The target is a bacterial ferrochelatase: MLSTSNKIFMPHQKTAVILFQLGGPDSLEAVEPFLYNLFMDPDIINFPFAFLFRRPLAKLISNRRAKKVRNNYTLIGGKSPLLDLTRQQARALGERLHHKGIQARVFIAMRYWHPMTNEVVKELQSDGFQQVILLPLYPQFSQATTGSSINEWNRQAKKQGLDIPTRTVCCYPNHPAFLDALVENINKSLEKFSGVSPESLDLVFSAHGVPVNYIQQGDPYQLQMEETVRRVLERGQWQSPHILCYQSKVGPMQWLKPSLLETVERLARNGRKHLLVIPIAFVTDHIETLHEINIEVRHQAMTHGVQQFELMPALNDHPKYIECLADLVSRQFTREEECKTCEQLWRQDRERIKPKKCPHGLSKEL

The starting binder is a 74-residue minibinder: SDDDESREELKEFFKEMLSEVRKYLEDSDSGDEEERKIAEAIAEILAKIIEAIENGEDDEVIYEYLEELIDIFI

Here is the predicted structure of the unmutated complex.
């Protein structure tokens, strides 16, 4: 049974900080089982009848797609860099927490490859941890990311009888240090455009897409993504035009528009020659930045006449992003306050569907 | 043979799946319009796979329909 959020967390008590990430294959041989785990996730594939055939369907899909996906990973070095980069984030966070006087050890729980959530839950039970803080490496909440990781944590904690007081960070779309890290990376990337006027350069913000029906069911992802972009633009004060678009469409459902590929093709057809693509949902480099954007989308842009295509690197262990994570952990050692992030964003645009999928909001109504 | 046995097992799996998809479609209150369009596309492809197996089509033809089915799910 998970302890309630009403318990006071103390910095001197032994704390486990769990970084949530989706994971990626750490070898070409890992690609097929990684894909199987992905398609076994009911938060990713959930058609009305899919639960009846999930295992054989996941096995079929992973088998039939493994070769293509392995080829993509070969083009970026033969494996996902995600685990190594996430370990760098975990190490930097652990050191920062130590300097803040917090007795914490940072763990990585990957959703679809090692270290798996069940492995982390098992490890916690032997080391005398008194407090757990769940910290997603997804700044914006979605059912497909934060929701999936929390659901898997809860399943494994229940299955293994983990009974440690637990607090959850659900999102941080407008945290000042996160925004500052993005602005610094954008400014550094802009230095690559020598002699290009701001009016001739496009800032192309890109985020992982989600199905429109998630938004219709109250998933706050789109509102939070728009908030991140708005606050980054306020801080950066760039004169260049900008657009927010969505990448990585999977499946037959209608997805958030505009798509990244269609946007880049349209900009190229309209004579735009200089594009900076800014991934704002991905805090760690992986296949969707290094291959989808930097190889596939770049190729389409250059083929259609773009003269310079630059990709902003993900934040990875950027010091201000690590400070954001450390601040989020530090906040758990005060009395828990009601999160109003999604409600406040919704009030700014009342034509939007009121969000229901934030863990703090779901917890309040449950 | 093992190949014939595998095709028969695959056919029976898809027949079961098609049956469930058709039950879903026969329920006039099931799903919204988008979900029902997806279910109709799945049923059509499943029927083609089953027919291709029953007609003794080459593996390449069956794999083409399998790719169409997979593309719907991912």
């Amino acid at each position: 049974m998970l302890s309630t959020s009403n318990k006071i967390f103390m910095p001197h008590q032994k704390t486990a900080v769990i970084l949530f990430q989706l994971g990626g294959p750490d070898s070409l041989e890992a690609v097929e089982p990684f894909l199987y785990n992905l398609f076994m996730d009911p938060d990713i594939i959930n058609f009305p009848f899919a639960f009846l055939f999930r295992r054989p369907l996941a096995k079929l899909i992973s088998n039939r797609r493994a070769k293509k996906v392995r080829n993509n990973y070969t083009l970026i070095g033969g494996k996902s860099p995600l685990l190594d980069l996430t370990r760098q984030q975990a190490r930097a966070l652990g050191e920062r927490l130590h300097h803040k006087g917090i007795q914490a050890r940072v763990f990585i729980a990957m959703r679809y490859w090692h270290p798996m959530t069940n492995e982390v839950v098992k490890e916690l039970q032997s080391d005398g941890f008194q407090q757990v803080i769940l910290l997603p490496l997804y700044p914006q909440f979605s059912q497909a990311t934060t929701g999936s990781s929390i659901n898997e944590w809860n399943r494994q904690a229940k299955k293994q009888g983990l009974d440690i007081p637990t607090r959850t960070v659900c999102c941080y779309p407008n945290h000042p240090a996160f925004l500052d890290a993005l602005v610094e990376n954008i400014n550094k990337s802009l230095e690559k455009f020598s002699g290009v006027s701001p009016e001739s350069l496009d800032l192309v913000f890109s985020a992982h897409g989600v199905p429109v029906n998630y938004i219709q069911q109250g998933d706050p992802y789109q509102l939070q993504m728009e908030e991140t972009v708005r606050r980054v633009l306020e801080r950066g004060q760039w004169q260049s035009p900008h657009i927010l678009c969505y990448q990585s469409k999977v499946g037959p459902m209608q997805w958030l528009k505009p798509s990244l590929l269609e946007t880049v093709e349209r900009l190229a057809r309209n004579g735009r020659k200089h594009l900076l693509v800014i991934p704002i949902a991905f805090v760690t480099d992986h296949i969707e930045t290094l291959h989808e954007i930097n190889i596939e989308v770049r190729h389409q842009a250059m083929t259609h006449g773009v003269q310079q295509f630059e990709l902003m690197p993900a934040l990875n262990d950027h010091p201000k992003y690590i400070e954001c994570l450390a601040d989020l952990v530090s906040r758990q050692f005060t009395r828990e306050e009601e999160c109003k992030t999604c409600e406040q964003l919704w009030r700014q645009d009342r034509e939007r569907i009121k969000p229901k999928k934030c863990p703090h909001g779901l917890s309040k109504e449950l | 043979s093992d190949d014939d046995e595998s095709r028969e097992e695959l056919k029976e799996f898809f027949k079961e799946m098609l049956s469930e998809v058709r039950k879903y479609l026969e329920d006039s209150d099931s799903g919204d319009e988008e979900e029902r369009k997806i279910a109709e596309a799945i049923a059509e492809i499943l029927a083609k796979i089953i027919e291709a197996i029953e007609n003794g089509e080459d593996d390449e033809v069956i794999y083409e329909y399998l790719e169409e089915l997979i593309d719907i799910f991912i």

The binder's three helices meet a largely hydrophobic site. Helix 1 lies against target Pro48, Phe49, Leu52, Phe53 and Pro56, while helix 2 reaches target Phe49 and the loop from Pro252 to Gln254. Helix 3 and the tail cover target Phe39, Phe47, Leu57 and Ile61, beside the positively charged Arg64 and Arg65. All structures and mutation effects here are inferred from structure prediction, and none is measured.

## Round 1

Problem. Binder Ile38, in helix 2, rests against target Pro252 and Met253. Is p.Ile38Glu likely to make the binder stickier toward the target?

Solution. No, likely far less sticky. The model finds no reliable binding pose. A carboxylate is costly to strip of water, and these nonpolar neighbours probably offer no compensation.

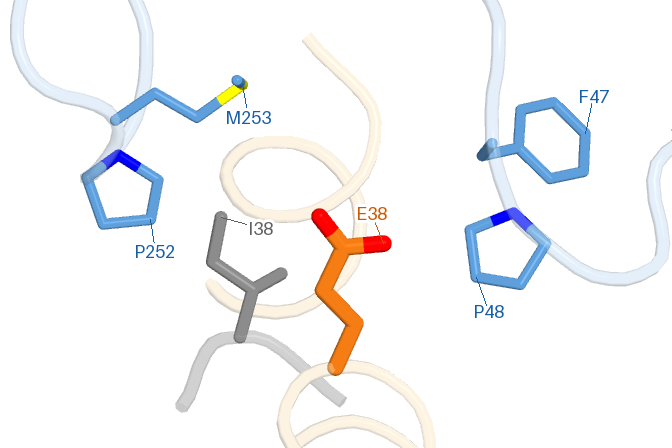
The site of p.Ile38Glu near target Pro252 and Met253, with the old side chain gray, the new one orange and target residues blue, as in all close-ups. Dashes in these pictures mark polar contacts in a single prediction; some don't hold up in repeat predictions, and the text doesn't count them.

## Round 2

Problem. Binder Met17, in helix 1, touches target Phe53, and Ile42, in helix 2, touches target Phe49. Is p.Met17Ala/p.Ile42Met predicted to be the better binder?

Solution. No, predicted much worse, with no dependable placement. Alanine may leave a gap beside the aromatic ring, or flexible methionine may fit less well than isoleucine. The two effects cannot be separated.

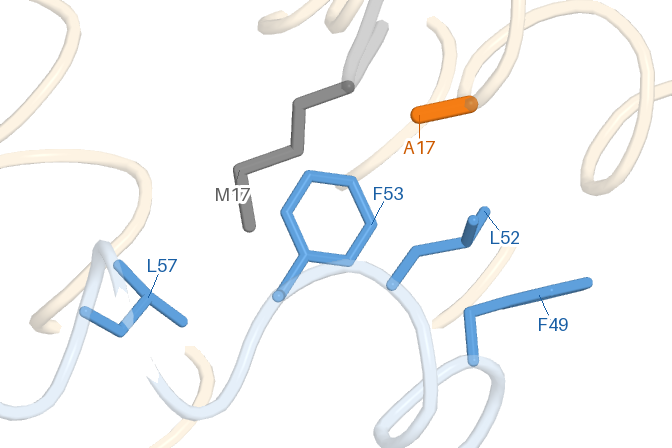
The site of p.Met17Ala, with target Phe49, Leu52, Phe53 and Leu57.

## Round 3

Problem. Binder Glu34, in helix 2, touches target Met253 and Gln254, hydrogen-bonding to the latter's backbone. The binder's terminal Ile74 contacts target Phe39, Ile61 and Arg65 and shares a backbone hydrogen bond with Gly251. Is p.Glu34Asp/p.Ile74Ser predicted to bind more poorly than the running best?

Solution. Yes, far more poorly in the model, which cannot place it with confidence. Aspartate may be too short for the hydrogen bond, and serine gives up nonpolar surface. Either could be responsible.

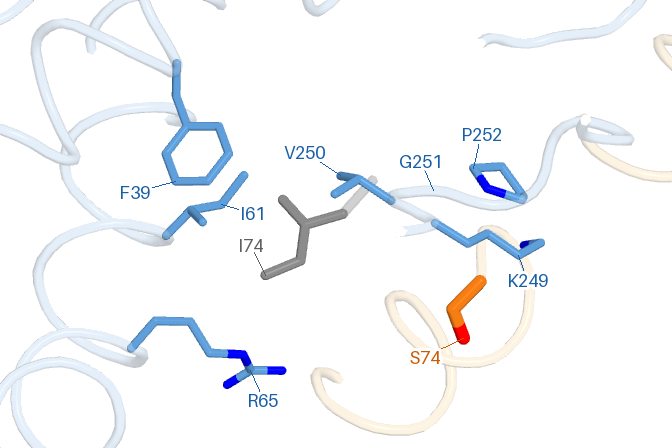
The p.Ile74Ser mutation laid onto the earlier design's pose, near target Phe39, Ile61, Arg65 and Gly251.

## Round 4

Problem. Binder Asp71, in helix 3, forms a salt bridge with target Arg65. How is predicted binding affected by p.Asp71Thr?

Solution. Negatively, by a wide margin, and no trustworthy pose emerges. Neutral threonine cannot form the salt bridge, which suggests that this charge pair helps anchor the helix.

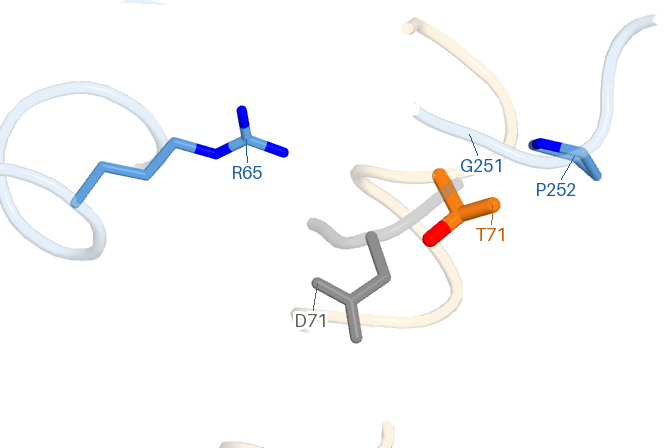
The site of p.Asp71Thr, with target Arg65, Gly251 and Pro252.

## Round 5

Problem. Binder Phe73, ending helix 3, lies against target Phe47 and Leu57, and Ile74 against target Phe39, Ile61 and Arg65. Is p.Phe73Met/p.Ile74Ser likely to make the binder stickier?

Solution. No, likely much less sticky, and its position is unresolved. Both variants carrying Ser74 fare badly, casting suspicion on a small polar residue there, though neither isolates it.

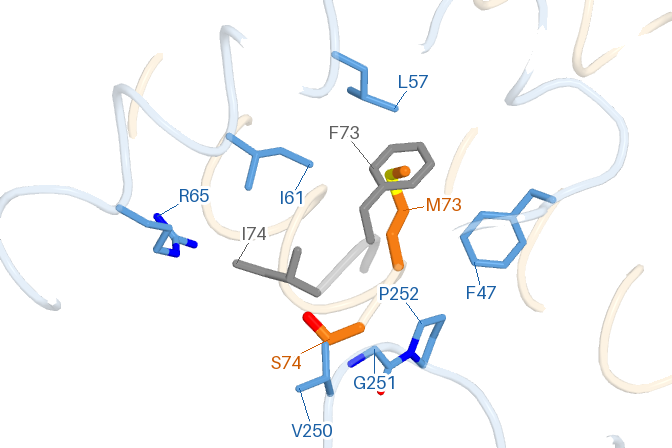
The p.Phe73Met/p.Ile74Ser variant laid onto the earlier design's pose, near target Phe47, Leu57, Ile61 and Arg65.

## Round 6

Problem. Binder Glu67, in helix 3, forms salt bridges with target Arg64 and Arg65, while Ile74 touches target Phe39, Ile61 and Arg65. Is p.Glu67Asp/p.Ile74Met predicted to be the better binder?

Solution. No, predicted comparable. Asp67 keeps both bridges and adds a backbone hydrogen bond with target Arg65, while Met74 retains isoleucine's contacts. Preserving charge at one position and hydrophobicity at the other appears sufficient. The starting design remains the running best.

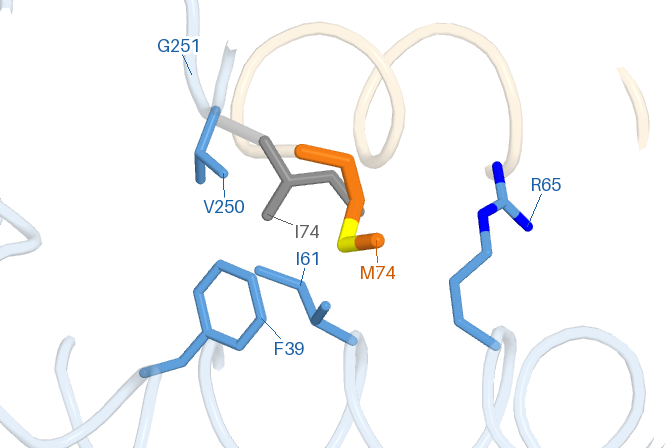
The site of p.Ile74Met, with target Phe39, Ile61, Arg65 and Gly251.

## Round 7

Problem. Binder Glu16, in helix 1, touches target Phe53, and Tyr63, in helix 3, leans on target Arg64. Is p.Glu16Val/p.Tyr63Gln expected to bind more poorly than the running best?

Solution. No, it is a roughly equivalent binder in the model and is not kept. Val16 still meets target Phe53, and Gln63 hydrogen-bonds to target Arg64. Both positions seem to accept quite different chemistry.

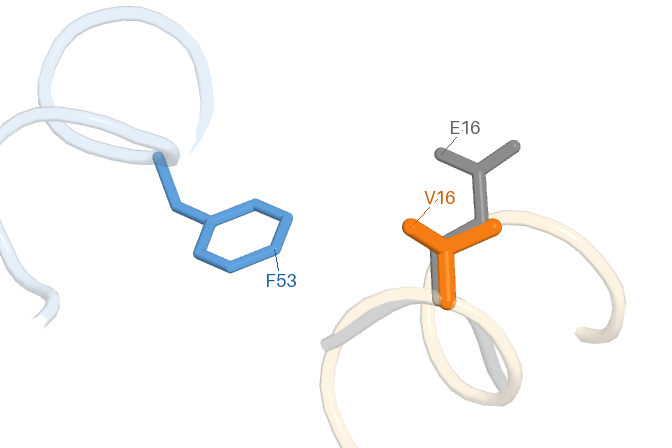
The site of p.Glu16Val beside target Phe53.

## Round 8

Problem. Binder Glu35, in helix 2, has no lasting target contact, while Ile74 touches target Phe39, Ile61, Arg65 and Gly251. How is predicted binding affected by p.Glu35Trp/p.Ile74Val?

Solution. Positively, and this becomes the running best. Trp35 spreads across target Phe47, Pro48, Phe49, Pro252 and Met253, whereas Val74 only grazes target Ile61, Arg65, Val250 and Gly251. A broad ring bridging two nonpolar loops is a plausible source of the gain, although neither mutation is tested alone.

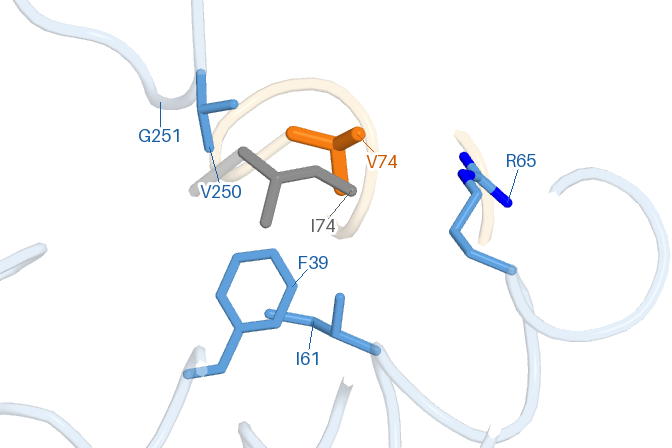
The site of p.Ile74Val, with target Phe39, Ile61, Arg65, Val250 and Gly251.

## Round 9

Problem. In the running best, binder Ile38 touches target Pro252. Is p.Ile38Phe likely to make the binder stickier?

Solution. No, likely less sticky. Phe38 contacts target Phe47 and Met253 instead. Binder Val74 gains target Phe39, but binder Ile70 loses target Leu60. The ring suits its neighbours chemically, so the difficulty may be fitting it among this design's other side chains.

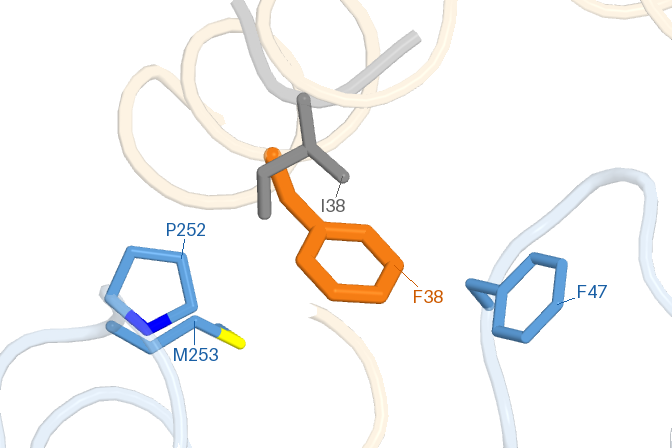
The site of p.Ile38Phe, with target Phe47, Pro252 and Met253.

## Round 10

Problem. Binder Tyr63 now only brushes target Arg64. Is p.Tyr63Phe predicted to be the better binder?

Solution. No, predicted comparable, so tyrosine stays. Phenylalanine makes the same glancing contact, suggesting that the hydroxyl contributes little.

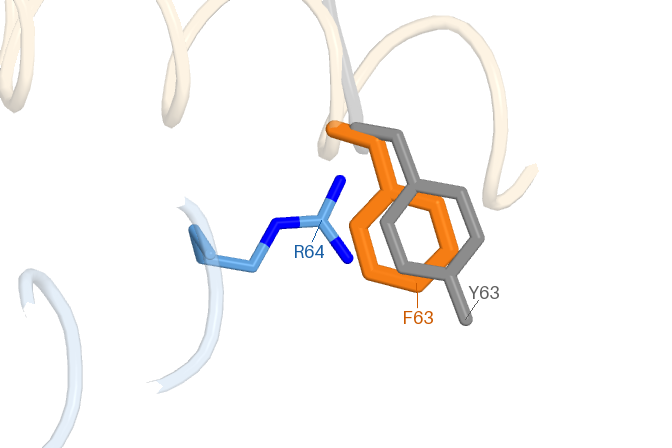
The site of p.Tyr63Phe beside target Arg64.

## Round 11

Problem. Binder Val21, in helix 1, touches target Phe49. Binder Phe73 contacts target Phe47, Leu57 and Ile61, with a backbone hydrogen bond to Gly251. Is p.Val21Ala/p.Phe73Ile predicted to bind more poorly than the running best?

Solution. No, it is a better binder in the model, and both mutations carry forward. Ala21 still touches target Phe49, and Ile73 meets target Ile45, Phe47 and Leu57. Binder Phe13 gains target Leu57 and binder Met17 gains target Phe47 and Phe49, though binder Ile70 loses target Leu60. Together, the smaller side chains may let helix 1 settle closer.

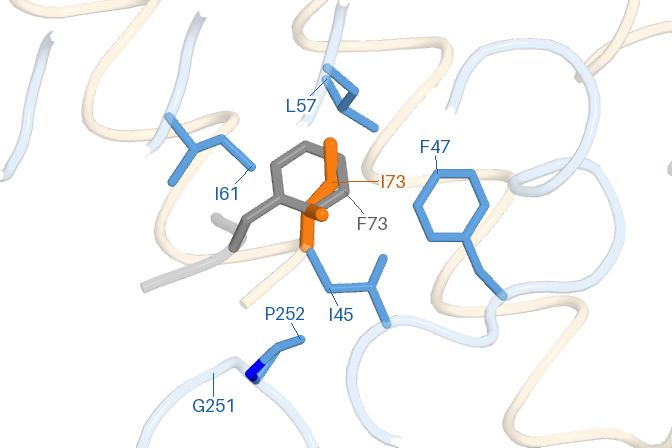
The site of p.Phe73Ile, with target Ile45, Phe47, Leu57 and Ile61.

## Round 12

Problem. Binder Tyr24, in helix 1, lies against target Pro48 and Phe49. How is predicted binding affected by p.Tyr24Val?

Solution. Negatively. Valine reaches the same partners, but binder Glu34 and Trp35 both lose target Met253. The aromatic ring probably covers its partners more fully and may help position helix 2.

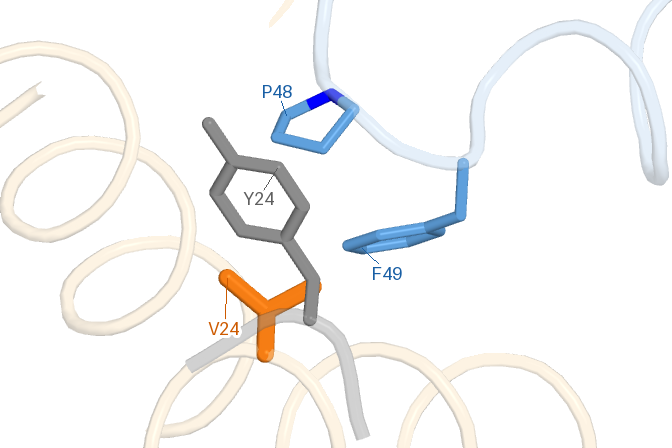
The site of p.Tyr24Val, with target Pro48 and Phe49.

## Round 13

Problem. In the current running best, binder Tyr63 rests on target Arg64. Is p.Tyr63Phe likely to make this binder stickier?

Solution. No, likely unchanged, and it is not adopted. Phe63 preserves the contact, so the hydroxyl again looks dispensable.

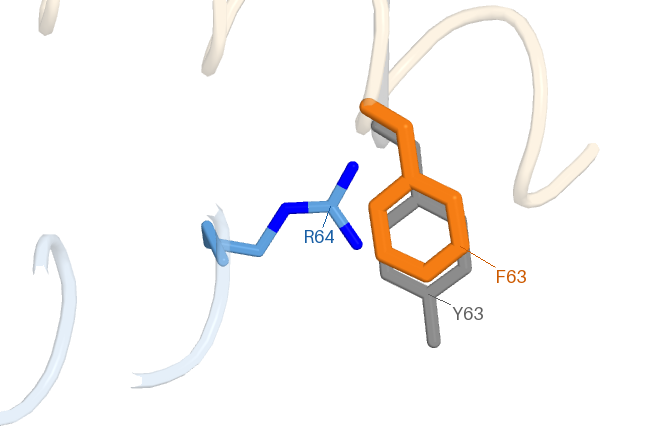
The p.Tyr63Phe mutation next to target Arg64.

## Round 14

Problem. Binder Phe13, in helix 1, touches target Phe53, Pro56 and Leu57. Is p.Phe13Met predicted to be the better binder?

Solution. No, predicted comparable, and phenylalanine stays. Met13 keeps only target Pro56. Binder Met17 loses target Phe47 and Phe49, binder Glu34 trades target Met253 for Asn213, and binder Leu10 gains target Leu60. The new contacts may offset the losses, but they do not clearly explain the tie.

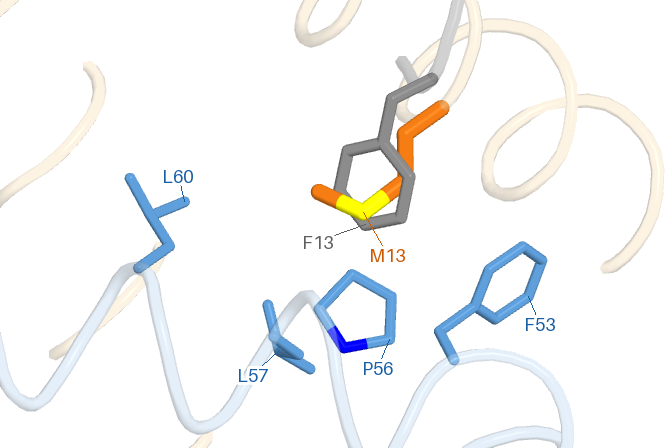
The site of p.Phe13Met, with target Phe53, Pro56, Leu57 and Leu60.

## Round 15

Problem. Binder Phe14, in helix 1, touches target Leu60, and Glu16 touches target Phe53. Is p.Phe14Tyr/p.Glu16Ile expected to bind more poorly than the running best?

Solution. No, it is predicted to be about equivalent and is set aside. Tyr14 only skims target Leu60, while Ile16 keeps target Phe53. Binder Ala39 and Val74 gain target Phe49 and Ile45 respectively, and binder Phe13 loses target Leu57. As in round 7, a hydrophobic residue at 16 brings no evident advantage.

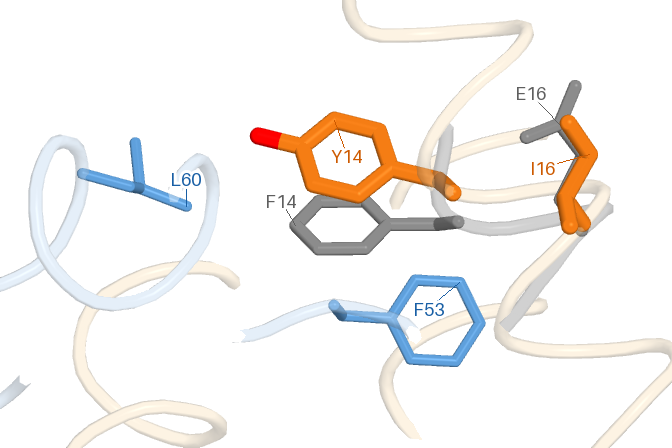
The sites of p.Phe14Tyr/p.Glu16Ile, with target Phe53 and Leu60.

## Round 16

Problem. Binder Ile38 now touches target Met253, in a design carrying Ala21 and Ile73. How is predicted binding affected by p.Ile38Phe?

Solution. Positively, giving a new running best. Phe38 contacts target Phe47 and Met253. Binder Glu34 trades target Met253 for Asn213, binder Ala41 gains target Pro252, and binder Asp71 gains a backbone hydrogen bond with target Lys249. Binder Met17 and Ile42 lose target Phe49 and Phe47 respectively.

The same mutation lowers predicted binding in round 9, and the backgrounds differ only by p.Val21Ala/p.Phe73Ile. Since positions 38 and 73 both reach target Phe47, the smaller Ile73 may leave room for the ring, though Ala21 could also contribute.

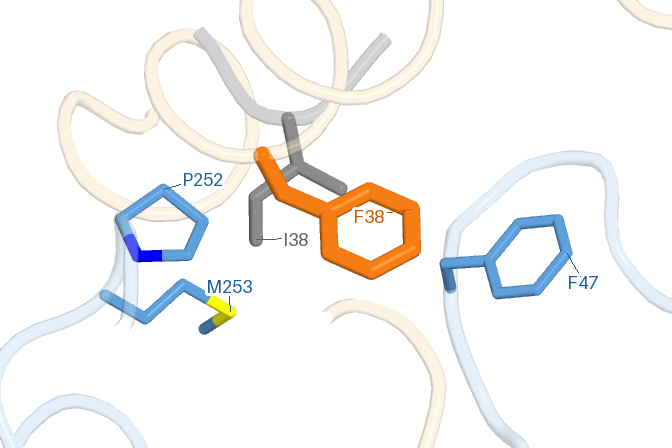
The p.Ile38Phe mutation among target Phe47, Pro252 and Met253.

## Round 17

Problem. Binder Ile70, in helix 3, nestles against target Ile61, Arg64 and Arg65. Is p.Ile70Pro likely to make the binder stickier?

Solution. No, likely far less sticky, with no credible pose. Proline lacks the amide hydrogen a helix needs, so it probably distorts the segment carrying binder Glu67 and Asp71, besides removing isoleucine's packing.

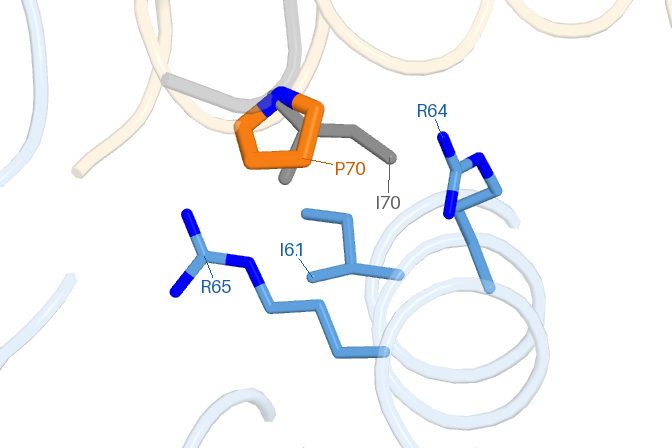
The site of p.Ile70Pro, with target Ile61, Arg64 and Arg65.

## What the target favors

The overall best is the round 16 design, carrying p.Val21Ala/p.Glu35Trp/p.Ile38Phe/p.Phe73Ile/p.Ile74Val: SDDDESREELKEFFKEMLSEARKYLEDSDSGDEEWRKFAEAIAEILAKIIEAIENGEDDEVIYEYLEELIDIIV

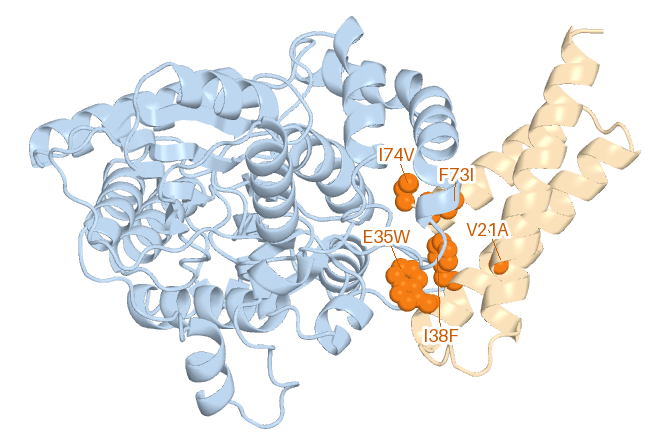
The final complex, with the target pale blue, the binder pale orange and side chains that differ from the start as orange spheres.

This design has a confidently modelled interface and is predicted to bind far better than the start. The predictions favor aromatic cover for the target's nonpolar loops, with binder Tyr24 on target Pro48 and Phe49, and binder Trp35 and Phe38 spanning target Phe47 and Met253. Size matters in combination, since Phe38 helps only alongside the smaller Ala21 and Ile73.

Along helix 3, the predictions favor acids at binder positions 67 and 71, facing target Arg64 and Arg65, and aliphatic side chains at 70, 73 and 74, over target Ile45, Leu57, Ile61 and Phe39. Binder positions 13, 14, 16 and 63 tolerate the substitutions tried.

The model disfavors glutamate at binder position 38, valine at 24, threonine at 71 and proline at 70. Serine at 74 and the changes to binder Met17, Glu34 and Ile42 are also suspect, though they appear only in paired mutations.